# Editing a minibinder against ribosomal protein L7

The target is 50S ribosomal protein L7 from Acholeplasmataceae.

Target sequence: MKRLKDTCSPLNLGLAYRAKKLVHGTENSLTAIKSKQATLVIIAADASANTIKKITDKAQFYQIDYLIGFETKILSKAIGKSNIKVVSLLDEGFKKMFI

Starting binder: SALFEIYIPNDSDRESPQGNKASARGDEEAERKFREALSEIKNEDAKKALRIIFEKAREEAREKGETYLLSIIIDDKGQALISQRRVRPRLRSQ

In silico complex, binder last:
Amino acid sequence: MKRLKDTCSPLNLGLAYRAKKLVHGTENSLTAIKSKQATLVIIAADASANTIKKITDKAQFYQIDYLIGFETKILSKAIGKSNIKVVSLLDEGFKKMFI
Amino acid sequence: SALFEIYIPNDSDRESPQGNKASARGDEEAERKFREALSEIKNEDAKKALRIIFEKAREEAREKGETYLLSIIIDDKGQALISQRRVRPRLRSQ
Repeated sequence: MKRLKDTCSPLNLGLAYRAKKLVHGTENSLTAIKSKQATLVIIAADASANTIKKITDKAQFYQIDYLIGFETKILSKAIGKSNIKVVSLLDEGFKKMFI
Repeated sequence: SALFEIYIPNDSDRESPQGNKASARGDEEAERKFREALSEIKNEDAKKALRIIFEKAREEAREKGETYLLSIIIDDKGQALISQRRVRPRLRSQ
């Protein structure tokens, strides 16, 4: 069930990135999904329809939870990158900060 | 913030010509809740994403005979977080 603490903060993505519990980018996320290392996939709301469908199809097939939200700028800034439309968390603890 | 939960019915009809009525009512209810959630979202990209996910979930539910739950949380700025889960019968929620 969805659980939200006050805010669903992108700041926790920066923590996950520094802890090496986050991969970023569509291809890295697909790899993490297929290996079932991903615990949560987060897709920018402004990602293309094709990206949304591709990632959500794979996440559903491998039974990985996903979240669509935040914009590309917000996701990218949270981890100190640019043009990041997809990130994947690799840790159950970090996943719980969102869901 | 607001929470919307939208159950996406599967196509559970069999041979009966009138077996569609429950599925049709579930589909109408899902559409109504989809419209309500959409009206609360302010961010246009999030609206577009919800439209994509809603239609995709309806197609998959029919194709695979699955029931899905879409959960949408809308914050006080009108931004949305959208997730989807497959609903399994009787998860022993005692």

All structures and binding effects here are computed predictions, not laboratory measurements.

## Trial 1

Problem: What do Glu40→Leu and Gln84→Val do to the starting binder?

Solution: They are predicted to strengthen binding, and this design becomes the current lead. On the binder's third strand, Gln84 packed against and hydrogen-bonded to target Tyr66. Val84 keeps the packing and bonds backbone to backbone. Valine's preference for strands may help, but Glu40→Leu could also contribute, although that first-helix position makes no lasting target contact.

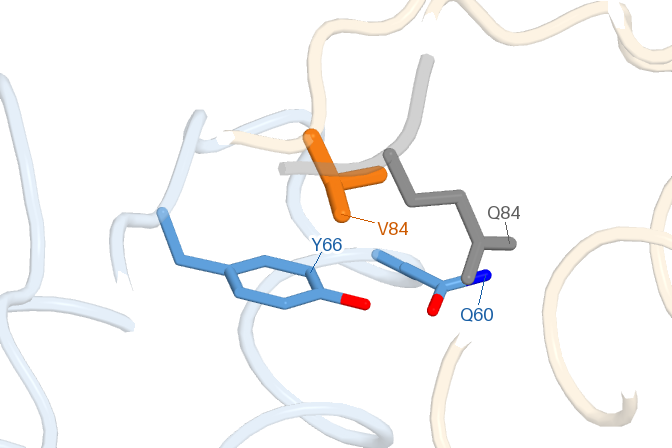
Gln84→Val beside target Gln60 and Tyr66, with the old side chain gray, the new one orange and target residues blue. Throughout, dashed lines are the polar contacts of just the one model drawn; the text follows the consensus of the predictions, so the two can differ.

## Trial 2

Problem: How does the current lead respond to Glu60→Lys and Ile82→Pro?

Solution: Predicted binding weakens sharply, and no reliable bound arrangement emerges. Binder Glu60, in the second helix, only grazed target Gln60, whereas Ile82 on the third strand shared a backbone hydrogen bond with target Ile68. Proline lacks an amide hydrogen and may disrupt that pairing, though the lysine could share the blame.

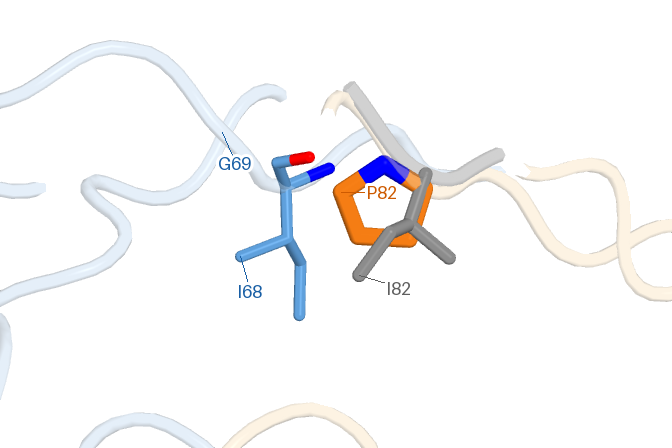
Ile82→Pro, overlaid on the earlier design's pose, with target Ile68 and Gly69.

## Trial 3

Problem: What follows from Ile73→Val with Ile82→Met?

Solution: The pair is predicted to weaken binding greatly, leaving the pose uncertain. Ile73, on the binder's second strand, lay against target Leu4. Valine shortens that side chain, while methionine replaces a branched, strand-favoring residue with a flexible one. Either might unsettle the interface.

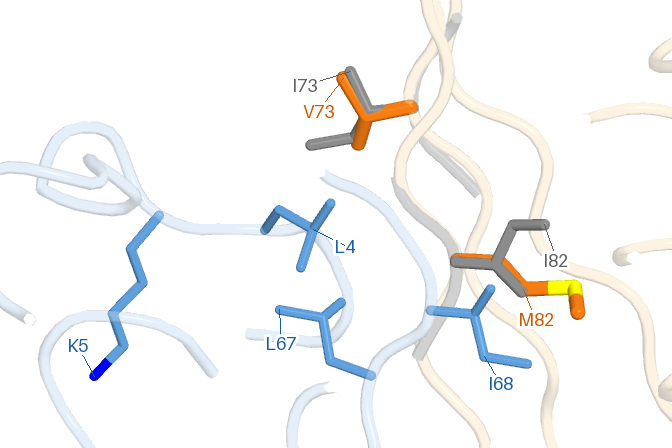
Ile82→Met and Ile73→Val with target Leu4, Lys5, Leu67 and Ile68.

## Trial 4

Problem: What happens with Lys56→Tyr alone?

Solution: Modelled binding becomes far weaker, with no trustworthy placement of the binder. From the second helix, Lys56 packed against target Thr56, Asp57 and Gln60 and formed a salt bridge with Asp57. Tyrosine cannot pair charges, and its rigid ring may fit poorly here.

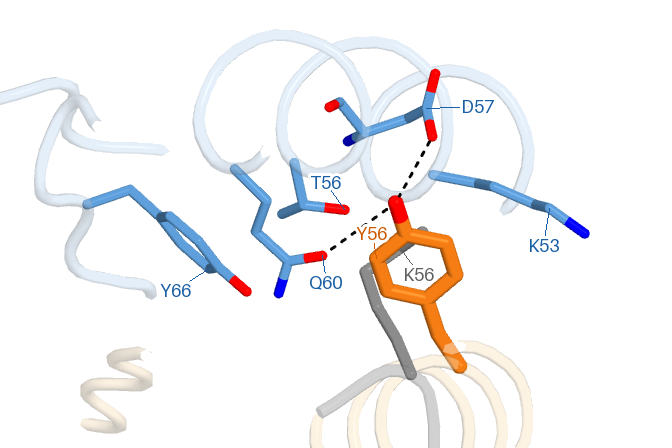
Lys56→Tyr among target Lys53, Thr56, Asp57, Gln60 and Tyr66.

## Trial 5

Problem: What is the effect of Glu66→Arg, in a binder loop?

Solution: This edit is predicted to strengthen binding and joins the current lead. Glu66 had no persistent target contact, and Arg66 just brushes target Gln60 and Phe61. Elsewhere, binder Ala49 gains packing with target Ile68, while binder Leu81 trades target Cys8 for Leu4. These small shifts do not clearly explain the gain.

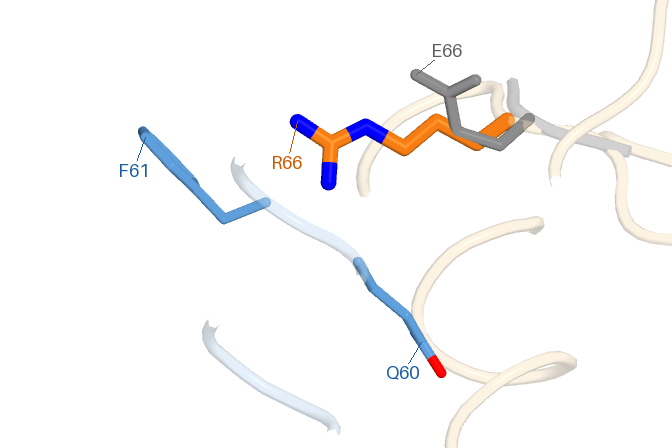
Glu66→Arg near target Gln60 and Phe61.

## Trial 6

Problem: How do Val84→Ile and Arg85→Tyr fare on the third strand?

Solution: They are predicted to weaken binding severely, and the pose is unresolved. Binder Arg85 packed against target Asp65 and Ile99 and formed a salt bridge with Asp65. Tyrosine removes that charge, while isoleucine adds bulk where Val84 met target Tyr66. Their effects cannot be separated.

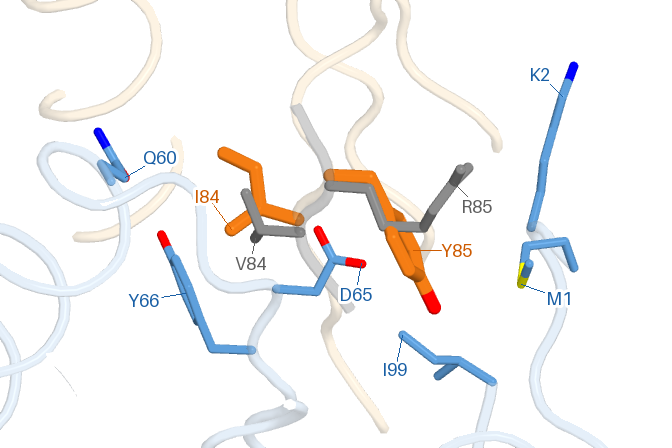
Arg85→Tyr and Val84→Ile, overlaid on the earlier design's pose, with target Met1, Lys2, Gln60, Asp65, Tyr66 and Ile99.

## Trial 7

Problem: What comes of Leu69→Tyr and Ser83→Leu, on the second and third strands?

Solution: Predicted binding strengthens, so both enter the current lead. Binder Ser83 scarcely reached the target, but Leu83 packs against target Arg3, Leu4 and Ile99, plausibly covering a hydrophobic patch. Binder Tyr69 also rests on target Arg3, where Leu69 made no regular contact.

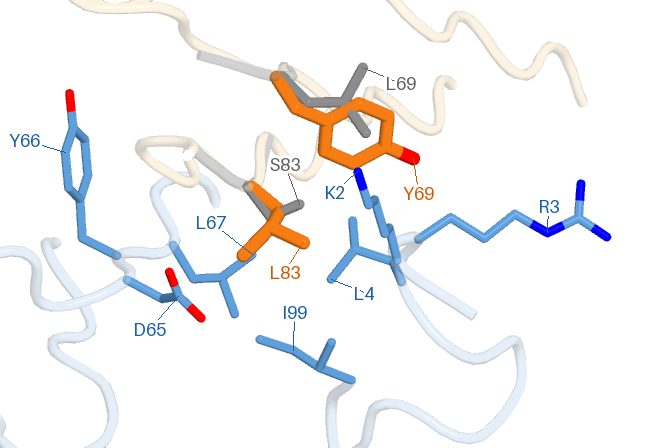
Ser83→Leu and Leu69→Tyr with target Lys2, Arg3, Leu4, Asp65, Tyr66, Leu67 and Ile99.

## Trial 8

Problem: What do Ala49→Gly and Tyr68→His bring?

Solution: They are expected to weaken binding substantially. In the binder's second helix, Gly49 loses alanine's light touch on target Ile52 and Ile68. On the second strand, His68 only skims target Gln60, which tyrosine packed against. Lost packing and glycine's tendency to loosen helices may both matter.

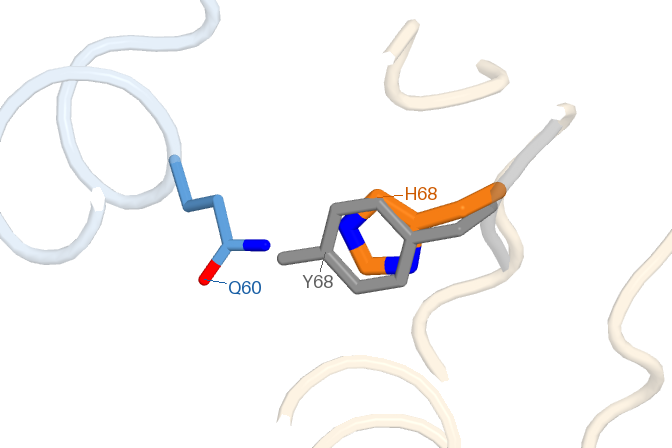
Tyr68→His beside target Gln60.

## Trial 9

Problem: What happens when Tyr69→Leu accompanies Arg86→Pro?

Solution: Predicted binding is essentially unchanged, and the current lead stays. Binder Leu69 gives up target Arg3. On the third strand, Pro86 keeps arginine's packing on target Gln63 but loses its hydrogen bond to the Gln60 backbone. Binder Arg66 now bonds to the backbone of target Gln60 and Phe61, perhaps compensating. The result hints that Leu83 mattered more than Tyr69 in trial 7.

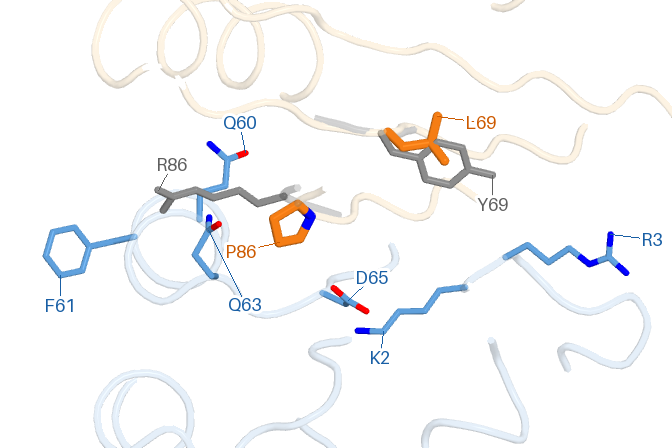
Arg86→Pro and Tyr69→Leu with target Lys2, Arg3, Gln60, Phe61, Gln63 and Asp65.

## Trial 10

Problem: How does the binder take Asp45→Arg with Ile82→Phe?

Solution: A large weakening of binding is predicted. In the second helix, Arg45 removes a like-charge pairing with target Glu71 and still touches target Asp46, but loses Ala45. Binder Phe82 keeps the backbone bond to target Ile68 and adds packing there. These contacts do not account for so large a loss.

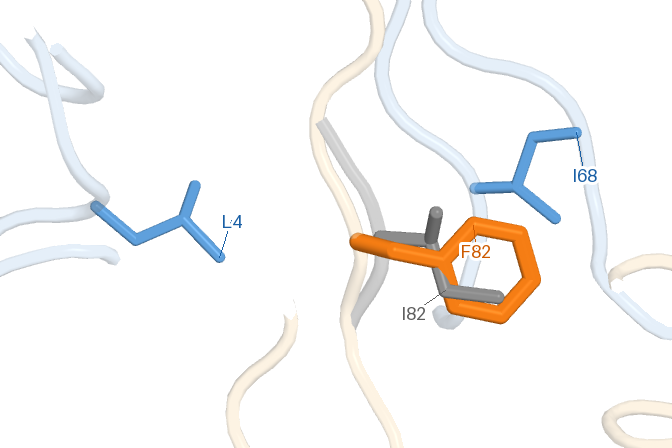
Ile82→Phe with target Leu4 and Ile68.

## Trial 11

Problem: Where do Ile73→Leu and Arg85→Phe leave the design?

Solution: They are predicted to weaken binding. Binder Leu73 loses isoleucine's packing on target Leu4, merely grazing Lys5 and Asp6. Binder Phe85 still lies against target Asp65 but forms no salt bridge. These losses apparently outweigh any relief from removing a positive charge near target Lys95.

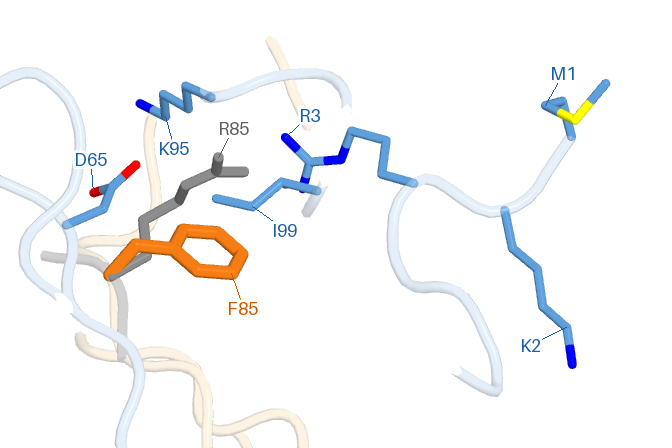
Arg85→Phe with target Met1, Lys2, Arg3, Asp65, Lys95 and Ile99.

## Trial 12

Problem: What results from Asp45→Asn and Arg88→Glu?

Solution: Modelled binding holds about level, and neither edit is kept. Binder Asn45 preserves packing on target Ala45 and Asp46 without aspartate's like charge near Glu71. In a binder loop, Glu88 loses arginine's faint contact with target Gln63. Neither original charge seems decisive.

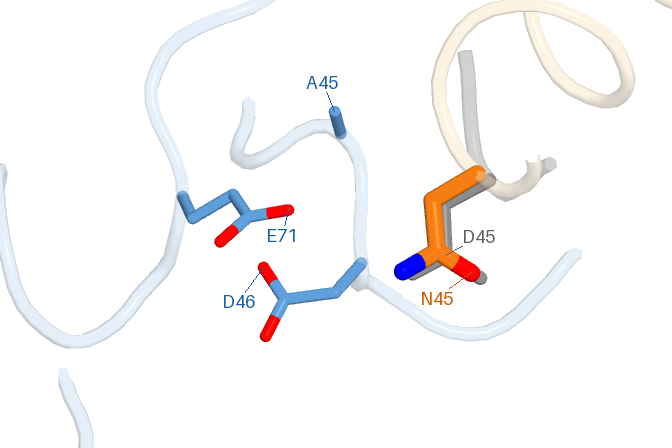
Asp45→Asn near target Ala45, Asp46 and Glu71.

## Trial 13

Problem: What is the effect of Tyr69→Phe plus Ile82→Leu?

Solution: Binding is predicted to weaken. Binder Phe69 hardly reaches target Arg3. Binder Leu82 retains the backbone bond and packs on target Ile68, but binder Ile53 loses its own contact there, and the salt bridge from binder Arg85 to target Asp65 disappears. Since trial 9 tolerated losing Tyr69, position 82 is the likelier cause.

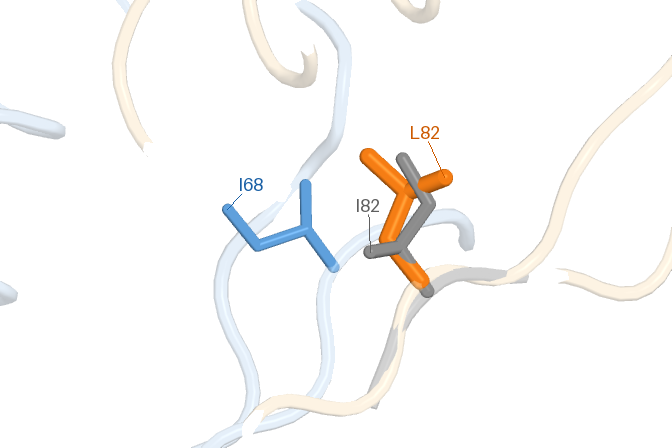
Ile82→Leu beside target Ile68.

## Trial 14

Problem: How do Ile53→Val and Val84→Tyr compare with the current lead?

Solution: They are predicted to weaken binding. In the second helix, Val53 keeps contact with target Tyr66 but loses Ile68. Binder Tyr84 maintains its Tyr66 contacts and extends to target Gln60, while binder Glu60 and Arg86 lose their hydrogen bonds to that residue. The ring may crowd this spot.

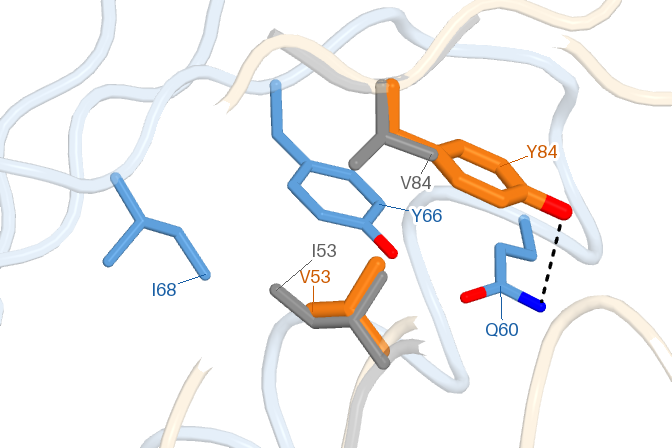
Val84→Tyr and Ile53→Val with target Gln60, Tyr66 and Ile68.

## Trial 15

Problem: What do Ile53→Ala and Glu60→Asp do in the second helix?

Solution: They are predicted to strengthen binding and are carried into the current lead. Both shed contacts: binder Ala53 only brushes target Tyr66 and Ile68, and binder Asp60 loses glutamate's hydrogen bond to target Gln60. However, binder Lys56 and Arg66 gain hydrogen bonds to that glutamine, and binder Ile52 regains packing on target Ile52. Shorter side chains may let the helix settle differently, though neither edit can be credited alone.

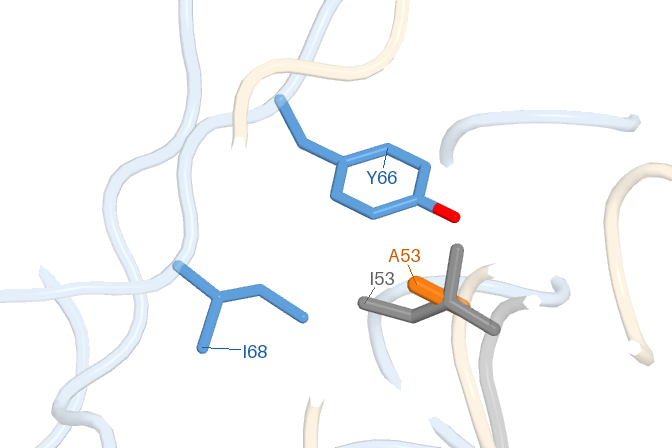
Ile53→Ala beside target Tyr66 and Ile68.

## Trial 16

Problem: What follows from Gln79→Ser and Arg86→Pro, both on the third strand?

Solution: Predicted binding barely moves, so the current lead stands. Binder Ser79 loses a marginal contact with target Glu71. Binder Pro86 still packs on target Gln63 without arginine's hydrogen bond, while binder Arg66 and Tyr68 gain contacts there, possibly making up the difference.

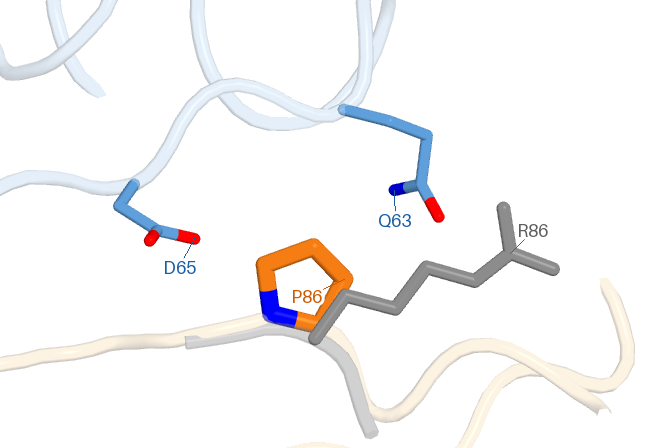
Arg86→Pro with target Gln63 and Asp65.

## The final design

The best design comes from trial 15 and carries Glu40→Leu, Ile53→Ala, Glu60→Asp, Glu66→Arg, Leu69→Tyr, Ser83→Leu and Gln84→Val. It is predicted to bind far more strongly than the start, through a confidently modelled interface.

Final binder: SALFEIYIPNDSDRESPQGNKASARGDEEAERKFREALSLIKNEDAKKALRIAFEKAREDAREKGRTYYLSIIIDDKGQALILVRRVRPRLRSQ

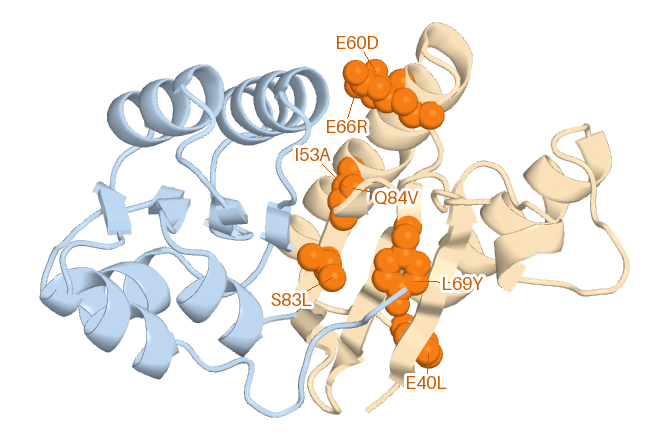
The whole final complex, with the target pale blue, the binder pale orange and side chains that differ from the start as orange spheres.

## What this target wants

The predictions favor a binder strand that pairs with target Ile68 and Tyr66, using the branched residues Ile82 and Val84. Hydrophobic side chains suit the adjoining surface: binder Leu83 against target Arg3, Leu4 and Ile99, Ile73 against Leu4, and Leu81 against Cys8, Gly69 and Phe70.

They also favor positive binder residues at Lys56, facing target Asp57, and Arg85, facing target Asp65. Binder Arg66 and the ring of Tyr68 engage target Gln60, while the short Ala53 and Asp60 work as a pair. Binder positions 79, 86 and 88 appear tolerant.

The clearest edit to avoid is Lys56→Tyr. Every replacement of binder Ile73, Ile82 or Arg85, enlargement of Val84, and Ala49→Gly with Tyr68→His also came with weaker predicted binding, though always in paired edits that leave individual blame uncertain.